Designing a minibinder for a Lacal_2735 family protein

The target is a Lacal_2735 family protein from Flavobacteriaceae.

Target sequence: MNRIELIQLQLKKLSRRHKQLLERAYNYKQTDSALSDFFEFRAIKLLNKMNRLKYLSRDLHQEQPMA

Starting binder sequence: MSEREKERRKREIRRELVVYREEFKEILRRYGGDPEVRRKGEGFLSLIIELLANPDLDLEELEDTAEFVALNIAKIRRRIAQL

This is the structural model for those sequences.
Amino acid sequence: MNRIELIQLQLKKLSRRHKQLLERAYNYKQTDSALSDFFEFRAIKLLNKMNRLKYLSRDLHQEQPMA
Amino acid sequence: MSEREKERRKREIRRELVVYREEFKEILRRYGGDPEVRRKGEGFLSLIIELLANPDLDLEELEDTAEFVALNIAKIRRRIAQL
């Protein structure tokens, strides 16, 4: 598996975690606002990590021209 | 980063969270008469206690926790400055 494929696999894992964090934030929104805010904060941090990996994947495509 | 280095960082962050826990207790003792300080302080103190009781948090979770707590202590301190 090349580096681009490894990054795409990692992005799928992070996407699943992101969905889980948003669901937990929603589930606690009415009962524990501090905990809900915490999960939302973590979801934002994870989204930023995913965005950095997406930019890396795009840059690697530009650095590997077809021979 | 090695697994040994990750475990050292996790212990370090847990010690920081213990310091924050004590800061929230002191804030509540001194300024808990203010309803906003009390509500926020009690919520974040409870969160820190719960997270410290969970031995299974990985490094990223602990780093996120410490950052979140630091941001919210800063917000509470700004409220206190307005009292």

Every structure and every effect on binding described here is computed, not measured.

What happens when the binder takes D64->I and E67->Y, both in its third helix? Predicted binding is reduced relative to the parent, meaning the best design so far, here the starting one. In the parent, D64 lies against target K45, while E67 touches target F41 and forms a salt bridge with K45. The mutant cannot be placed reliably on the target, so its contacts are unknown. Removing two negative charges beside a lysine is a plausible cost, though the two mutations cannot be judged separately.

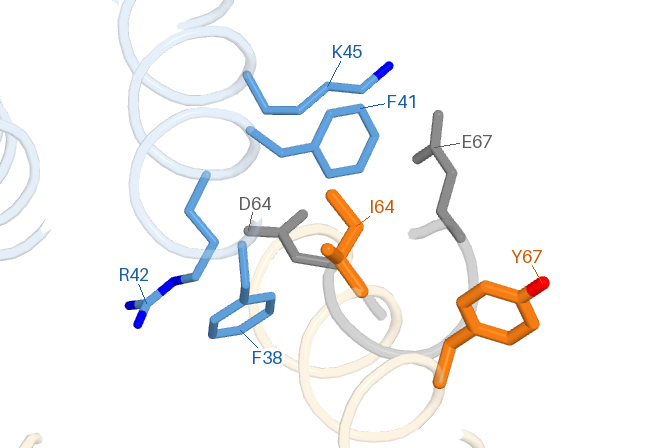
D64->I and E67->Y near target F38, F41, R42 and K45, with old side chains in gray, new ones in orange and target residues in blue. Each close-up shows one of several predicted models, with close polar atoms joined by dashes; some don't hold up in repeat predictions, and the text doesn't count them.

How does E60->W, earlier in the same helix, fare? It is predicted to impair binding. The parent's E60 pairs with target K49, and tryptophan has no charge with which to keep that salt bridge. No dependable pose emerges to show where the large ring would go.

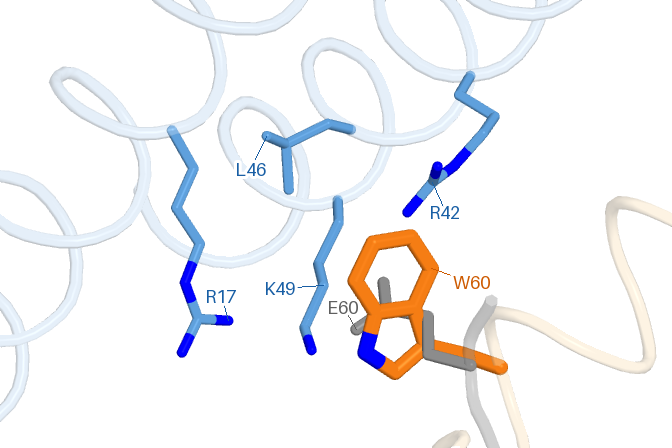
E60->W with target R17, R42, L46 and K49.

What about a positive charge at that position, E60->R? The predicted effect is negative, and the mutant's placement is again uncertain. Arginine would be expected to repel the target lysine that glutamate attracts. Taken together, the two mutants suggest that the negative charge is what makes binder position 60 useful.

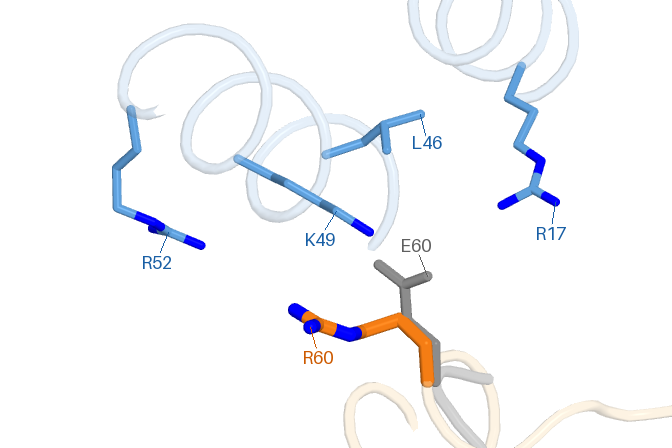
E60->R laid onto the parent's pose, with target R17, L46, K49 and R52.

What comes of combining L51->W in the binder's second helix with F68->Y in its third? Predicted binding is greatly reduced. Both original side chains rest on target F38, and binder F68 also meets target D37 and F41. The mutant has no trustworthy pose to inspect. The bulk of tryptophan or the polar hydroxyl of tyrosine may fit poorly around the target's aromatic rings, but either mutation, or both, could be responsible.

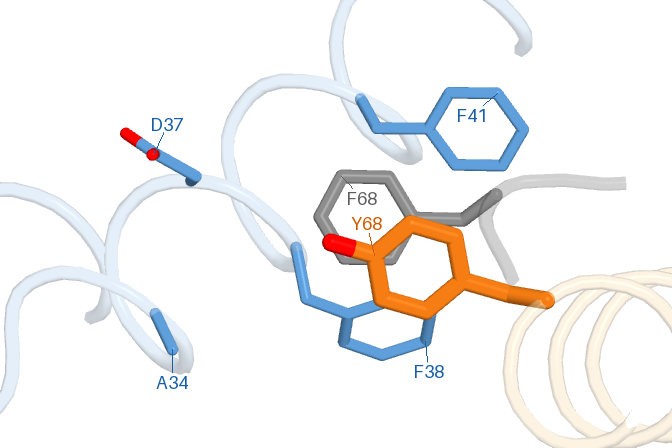
F68->Y with target A34, D37, F38 and F41.

How does the binder respond to D64->H together with F68->L? The pair is predicted to impair binding severely. Histidine replaces the acid beside target K45, and leucine replaces the ring that spans target D37, F38 and F41. The new contacts cannot be read with confidence, so lost charge attraction and a smaller packing surface are only likely explanations.

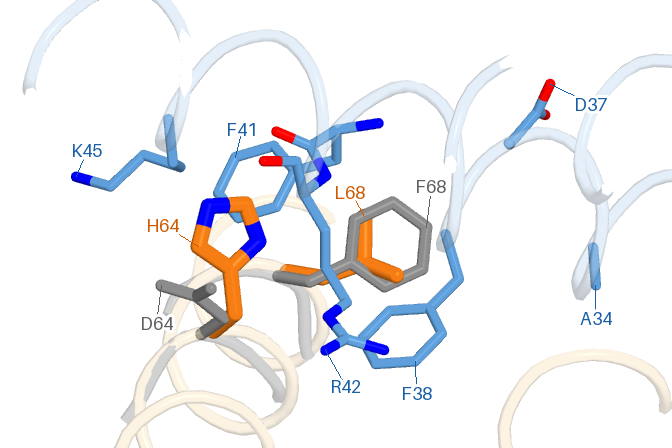
F68->L and D64->H laid onto the parent's pose, with target A34, D37, F38, F41, R42 and K45.

What does L47->P do in the second helix? Predicted binding is reduced. Binder L47 leans on target F38 in the parent, whereas the mutant finds no convincing position on the target. Proline lacks the backbone hydrogen that a helix uses for hydrogen bonding, so it may distort the helix as well as remove a hydrophobic contact.

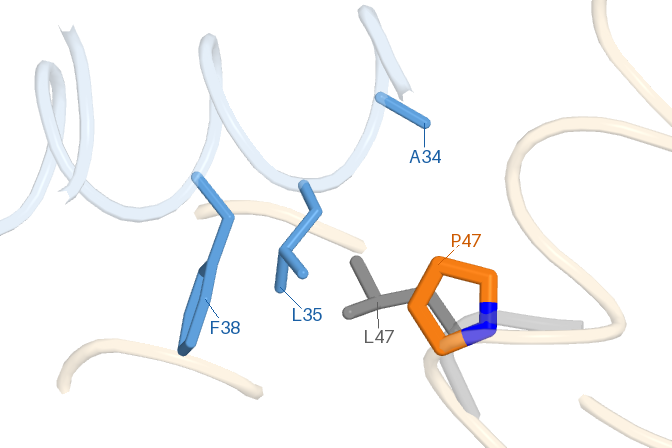
L47->P laid onto the parent's pose, with target A34, L35 and F38.

Suppose L51->F in the second helix comes with T65->G in the third: what follows? Predicted binding is greatly improved, and this mutant becomes the parent. Both old side chains contact target F38. Afterwards, binder F51 keeps that contact with an aromatic ring, while G65 only grazes F38. Nearby, binder D64 gains contact with target F38, binder L47 moves from F38 to target L35, and binder E50 comes close to the similarly charged target D32.

One reading is that removing the threonine side chain leaves room for target F38 to settle against the new phenylalanine. Glycine usually costs a helix some stability, which a closer fit could repay. Since the mutations arrive together, neither can take the credit alone.

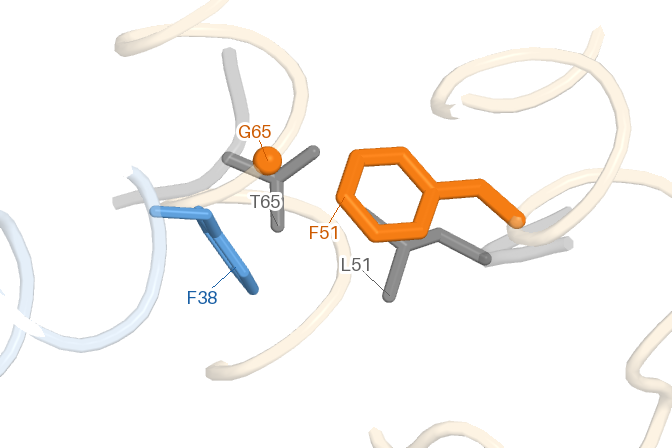
L51->F and T65->G around target F38.

On this new parent, what is the effect of D64->I by itself? It is predicted to impair binding. Here D64 touches target F38 and R42 and forms salt bridges with R42 and K45. Isoleucine instead lies against target F41 and K45 and can make neither bridge. Elsewhere, binder F44 and L47 pick up contacts with target A34 and F38, respectively, and binder E50 is no longer close to target D32. These changes apparently do not make up for the lost charge pairs.

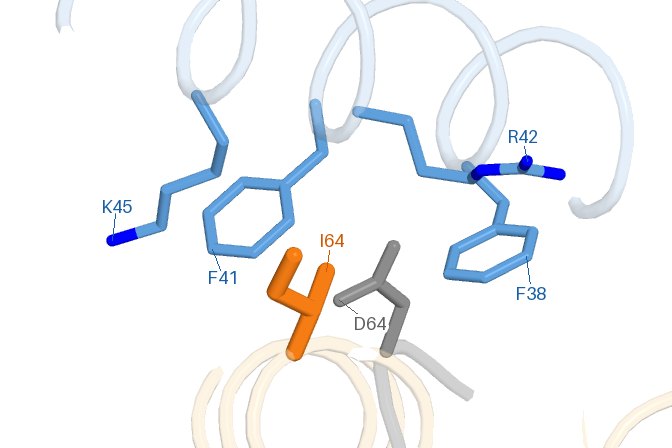
D64->I with target F38, F41, R42 and K45.

Where do V19->E in the first helix and L71->A in the third leave the design? Their predicted effect is negative. Binder position 19 makes no lasting contact with the target as either valine or glutamate. Binder L71 rests on target F41, and the shorter alanine loses that contact. This is the visible explanation, although an effect of E19 on the binder's own fold cannot be excluded.

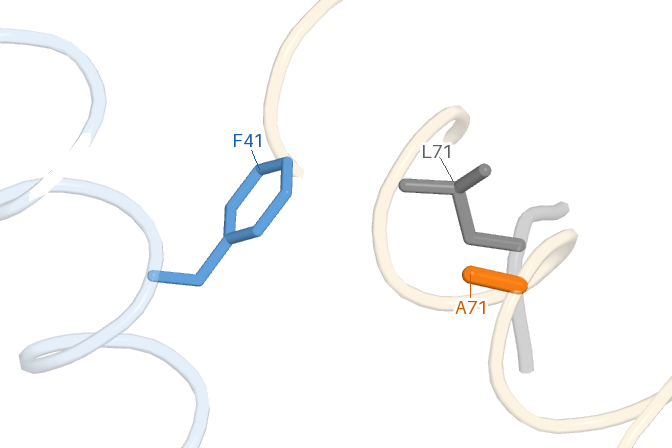
L71->A beside target F41.

What if binder position 64 carries an aromatic side chain, as in D64->W? Predicted binding is sharply reduced. Tryptophan cannot reproduce the aspartate's salt bridges to target R42 and K45, and the mutant has no well-defined pose. The drop is larger than with isoleucine, which suggests that crowding beside target F38 may add to the loss of charge.

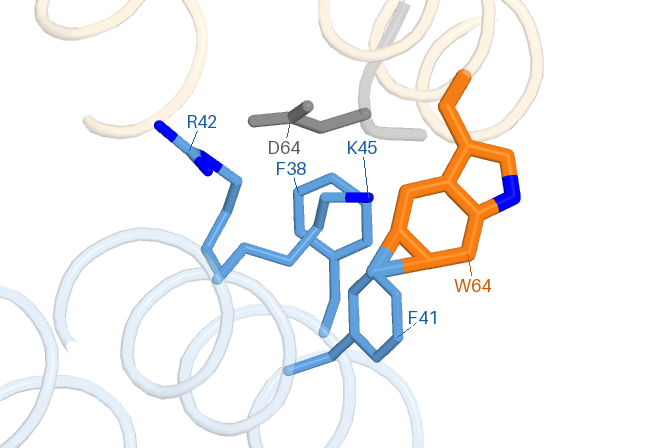
D64->W with target F38, F41, R42 and K45.

How does F68->I behave as a lone mutation? It is predicted to impair binding strongly. Phenylalanine reaches target D37, F38 and F41, but isoleucine keeps only F38, and the binder shifts on the target. Binder D64 loses its packing against target F38, and binder E67 loses its packing against target F41.

The shifted pose has new contacts of its own: binder R39 hydrogen bonds to the backbone of target T31, binder K40 pairs with target D32, and binder F44 meets target L35. New contacts therefore need not mean a better design. The broad, flat ring of F68 seems to hold the third helix in place in a way that a branched aliphatic side chain does not.

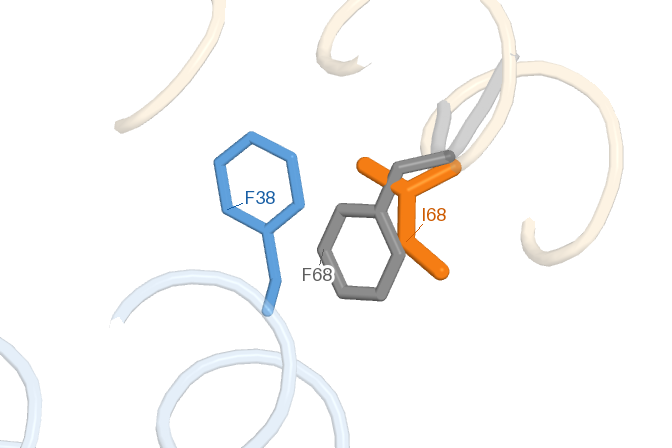
F68->I beside target F38, with the parent laid onto the mutant's pose.

What does reversing a charge in the second helix, E50->K, bring? The mutation is predicted to improve binding, and it is carried forward into the parent. Binder E50 sits near D32 in a target loop, placing two negative charges together. Lysine forms a salt bridge with that same aspartate. With no other contacts gained or lost, turning repulsion into attraction is the likely reason.

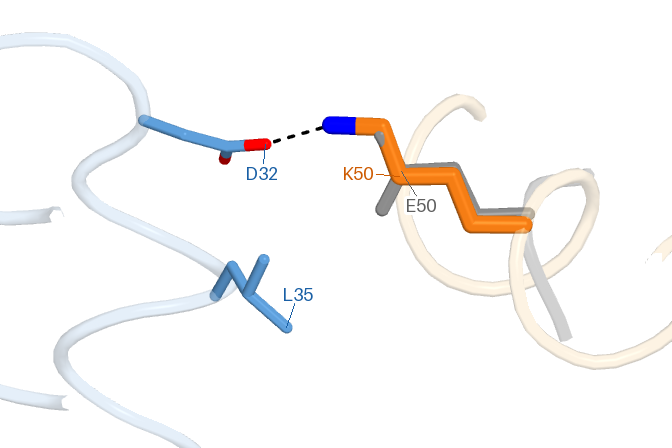
E50->K with target D32 and L35.

How do D64->E and F68->W, which keep each residue's chemical class, compare with this parent? Predicted binding is reduced. Glutamate still touches target F38, R42 and K45, but of the aspartate's salt bridges it keeps the one to R42 and loses the one to K45. Tryptophan covers target D37, F38 and F41 just as phenylalanine does, and binder L47 gains contact with F38. The longer acid may be less well placed between the two positive residues, or the larger ring may fit less neatly.

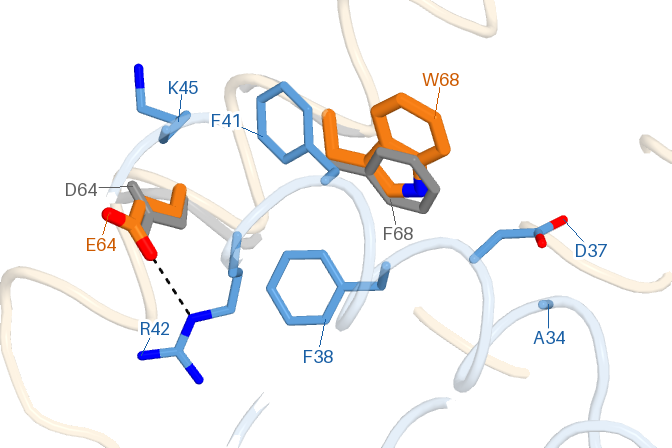
D64->E and F68->W with target A34, D37, F38, F41, R42 and K45.

What results from changing two binder phenylalanines at once, F51->W and F68->K? The predicted effect is strongly negative. W51 still meets target F38, and K68 still meets target D37, F38 and F41, so the contacts alone do not explain the result. A charged lysine may be costly to bury against aromatic rings, and tryptophan may be too large at position 51, but this mutant cannot distinguish those possibilities.

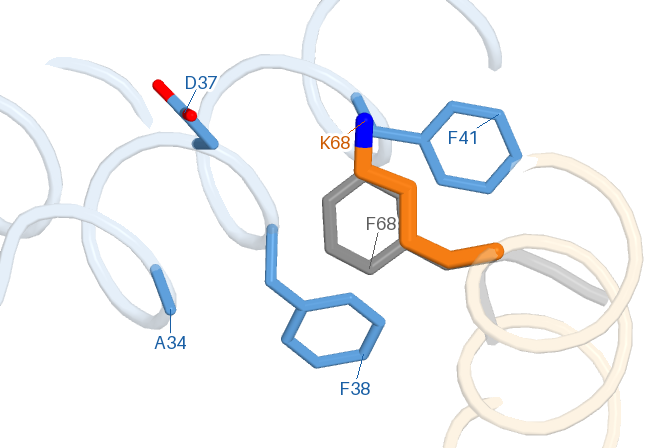
F68->K with target A34, D37, F38 and F41.

And if D64->G accompanies F68->Y? Predicted binding is much reduced. Glycine gives up the salt bridges to target R42 and K45 and only brushes F38 and F41. Tyrosine stays on target F38 and F41 but loses D37. Binder E61 also loses its bridge to target R42, while binder L47 gains contact with target F38. The thinning of the charge network probably matters, though the tyrosine, or a second glycine next to G65 in the helix, may contribute.

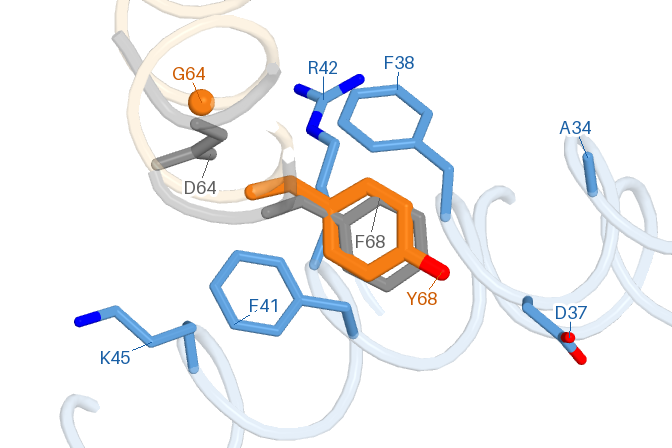
F68->Y and D64->G with target A34, D37, F38, F41, R42 and K45.

What is the outcome of F44->L in the second helix? Predicted binding is essentially unchanged, and the parent is kept. Binder F44 has no consistent target contact in this parent, and leucine only just reaches target A34. The position appears to lie at the edge of the interface, where either hydrophobic side chain serves about equally well.

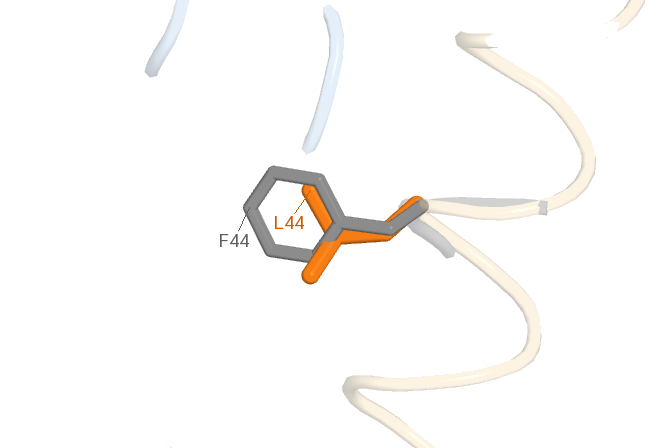
F44->L on the binder, with no target residue close enough to be drawn.

The best design overall carries E50->K, L51->F and T65->G, and its predicted binding is greatly improved over the start, with a confidently modelled interface.

Final binder sequence: MSEREKERRKREIRRELVVYREEFKEILRRYGGDPEVRRKGEGFLSLIIKFLANPDLDLEELEDGAEFVALNIAKIRRRIAQL

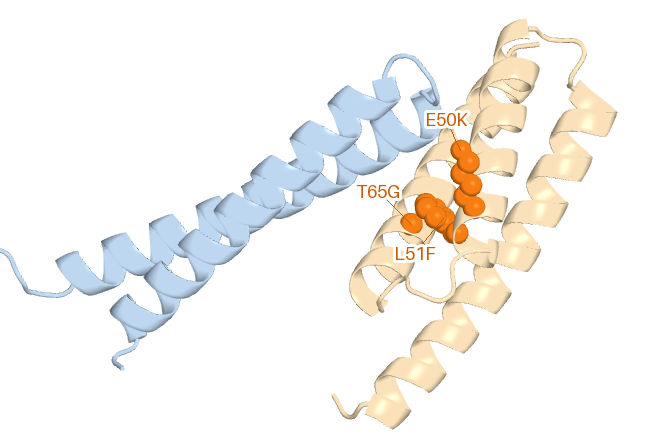
The whole final complex, with the target in pale blue, the binder in pale orange and the side chains that differ from the start as orange spheres.

The predictions favor a binder that fits hydrophobic side chains closely around target F38 and F41. Phenylalanine at binder position 68 spans both rings, F51 meets target F38, L71 meets target F41, and L47 extends the patch to target L35. F51 is favored together with glycine at position 65, so the two are best kept as a pair. Position 44 accepts either phenylalanine or leucine.

Around that patch, the predictions favor complementary charges. Aspartate at binder position 64 bridges target R42 and K45, supported by binder E61 on R42 and binder E67 on K45. Binder E60 pairs with target K49 in the starting model and target R17 in the final one. Opposite target D32, binder position 50 does better with lysine than with glutamate.

The predictions argue against trading these third-helix acids for hydrophobic or positive residues, and against proline at position 47. They also argue against replacing F68: every mutant that does so has reduced predicted binding, although only isoleucine is tested alone. Tryptophan at position 51 and alanine at position 71 deserve caution too, on the weaker evidence of paired mutations.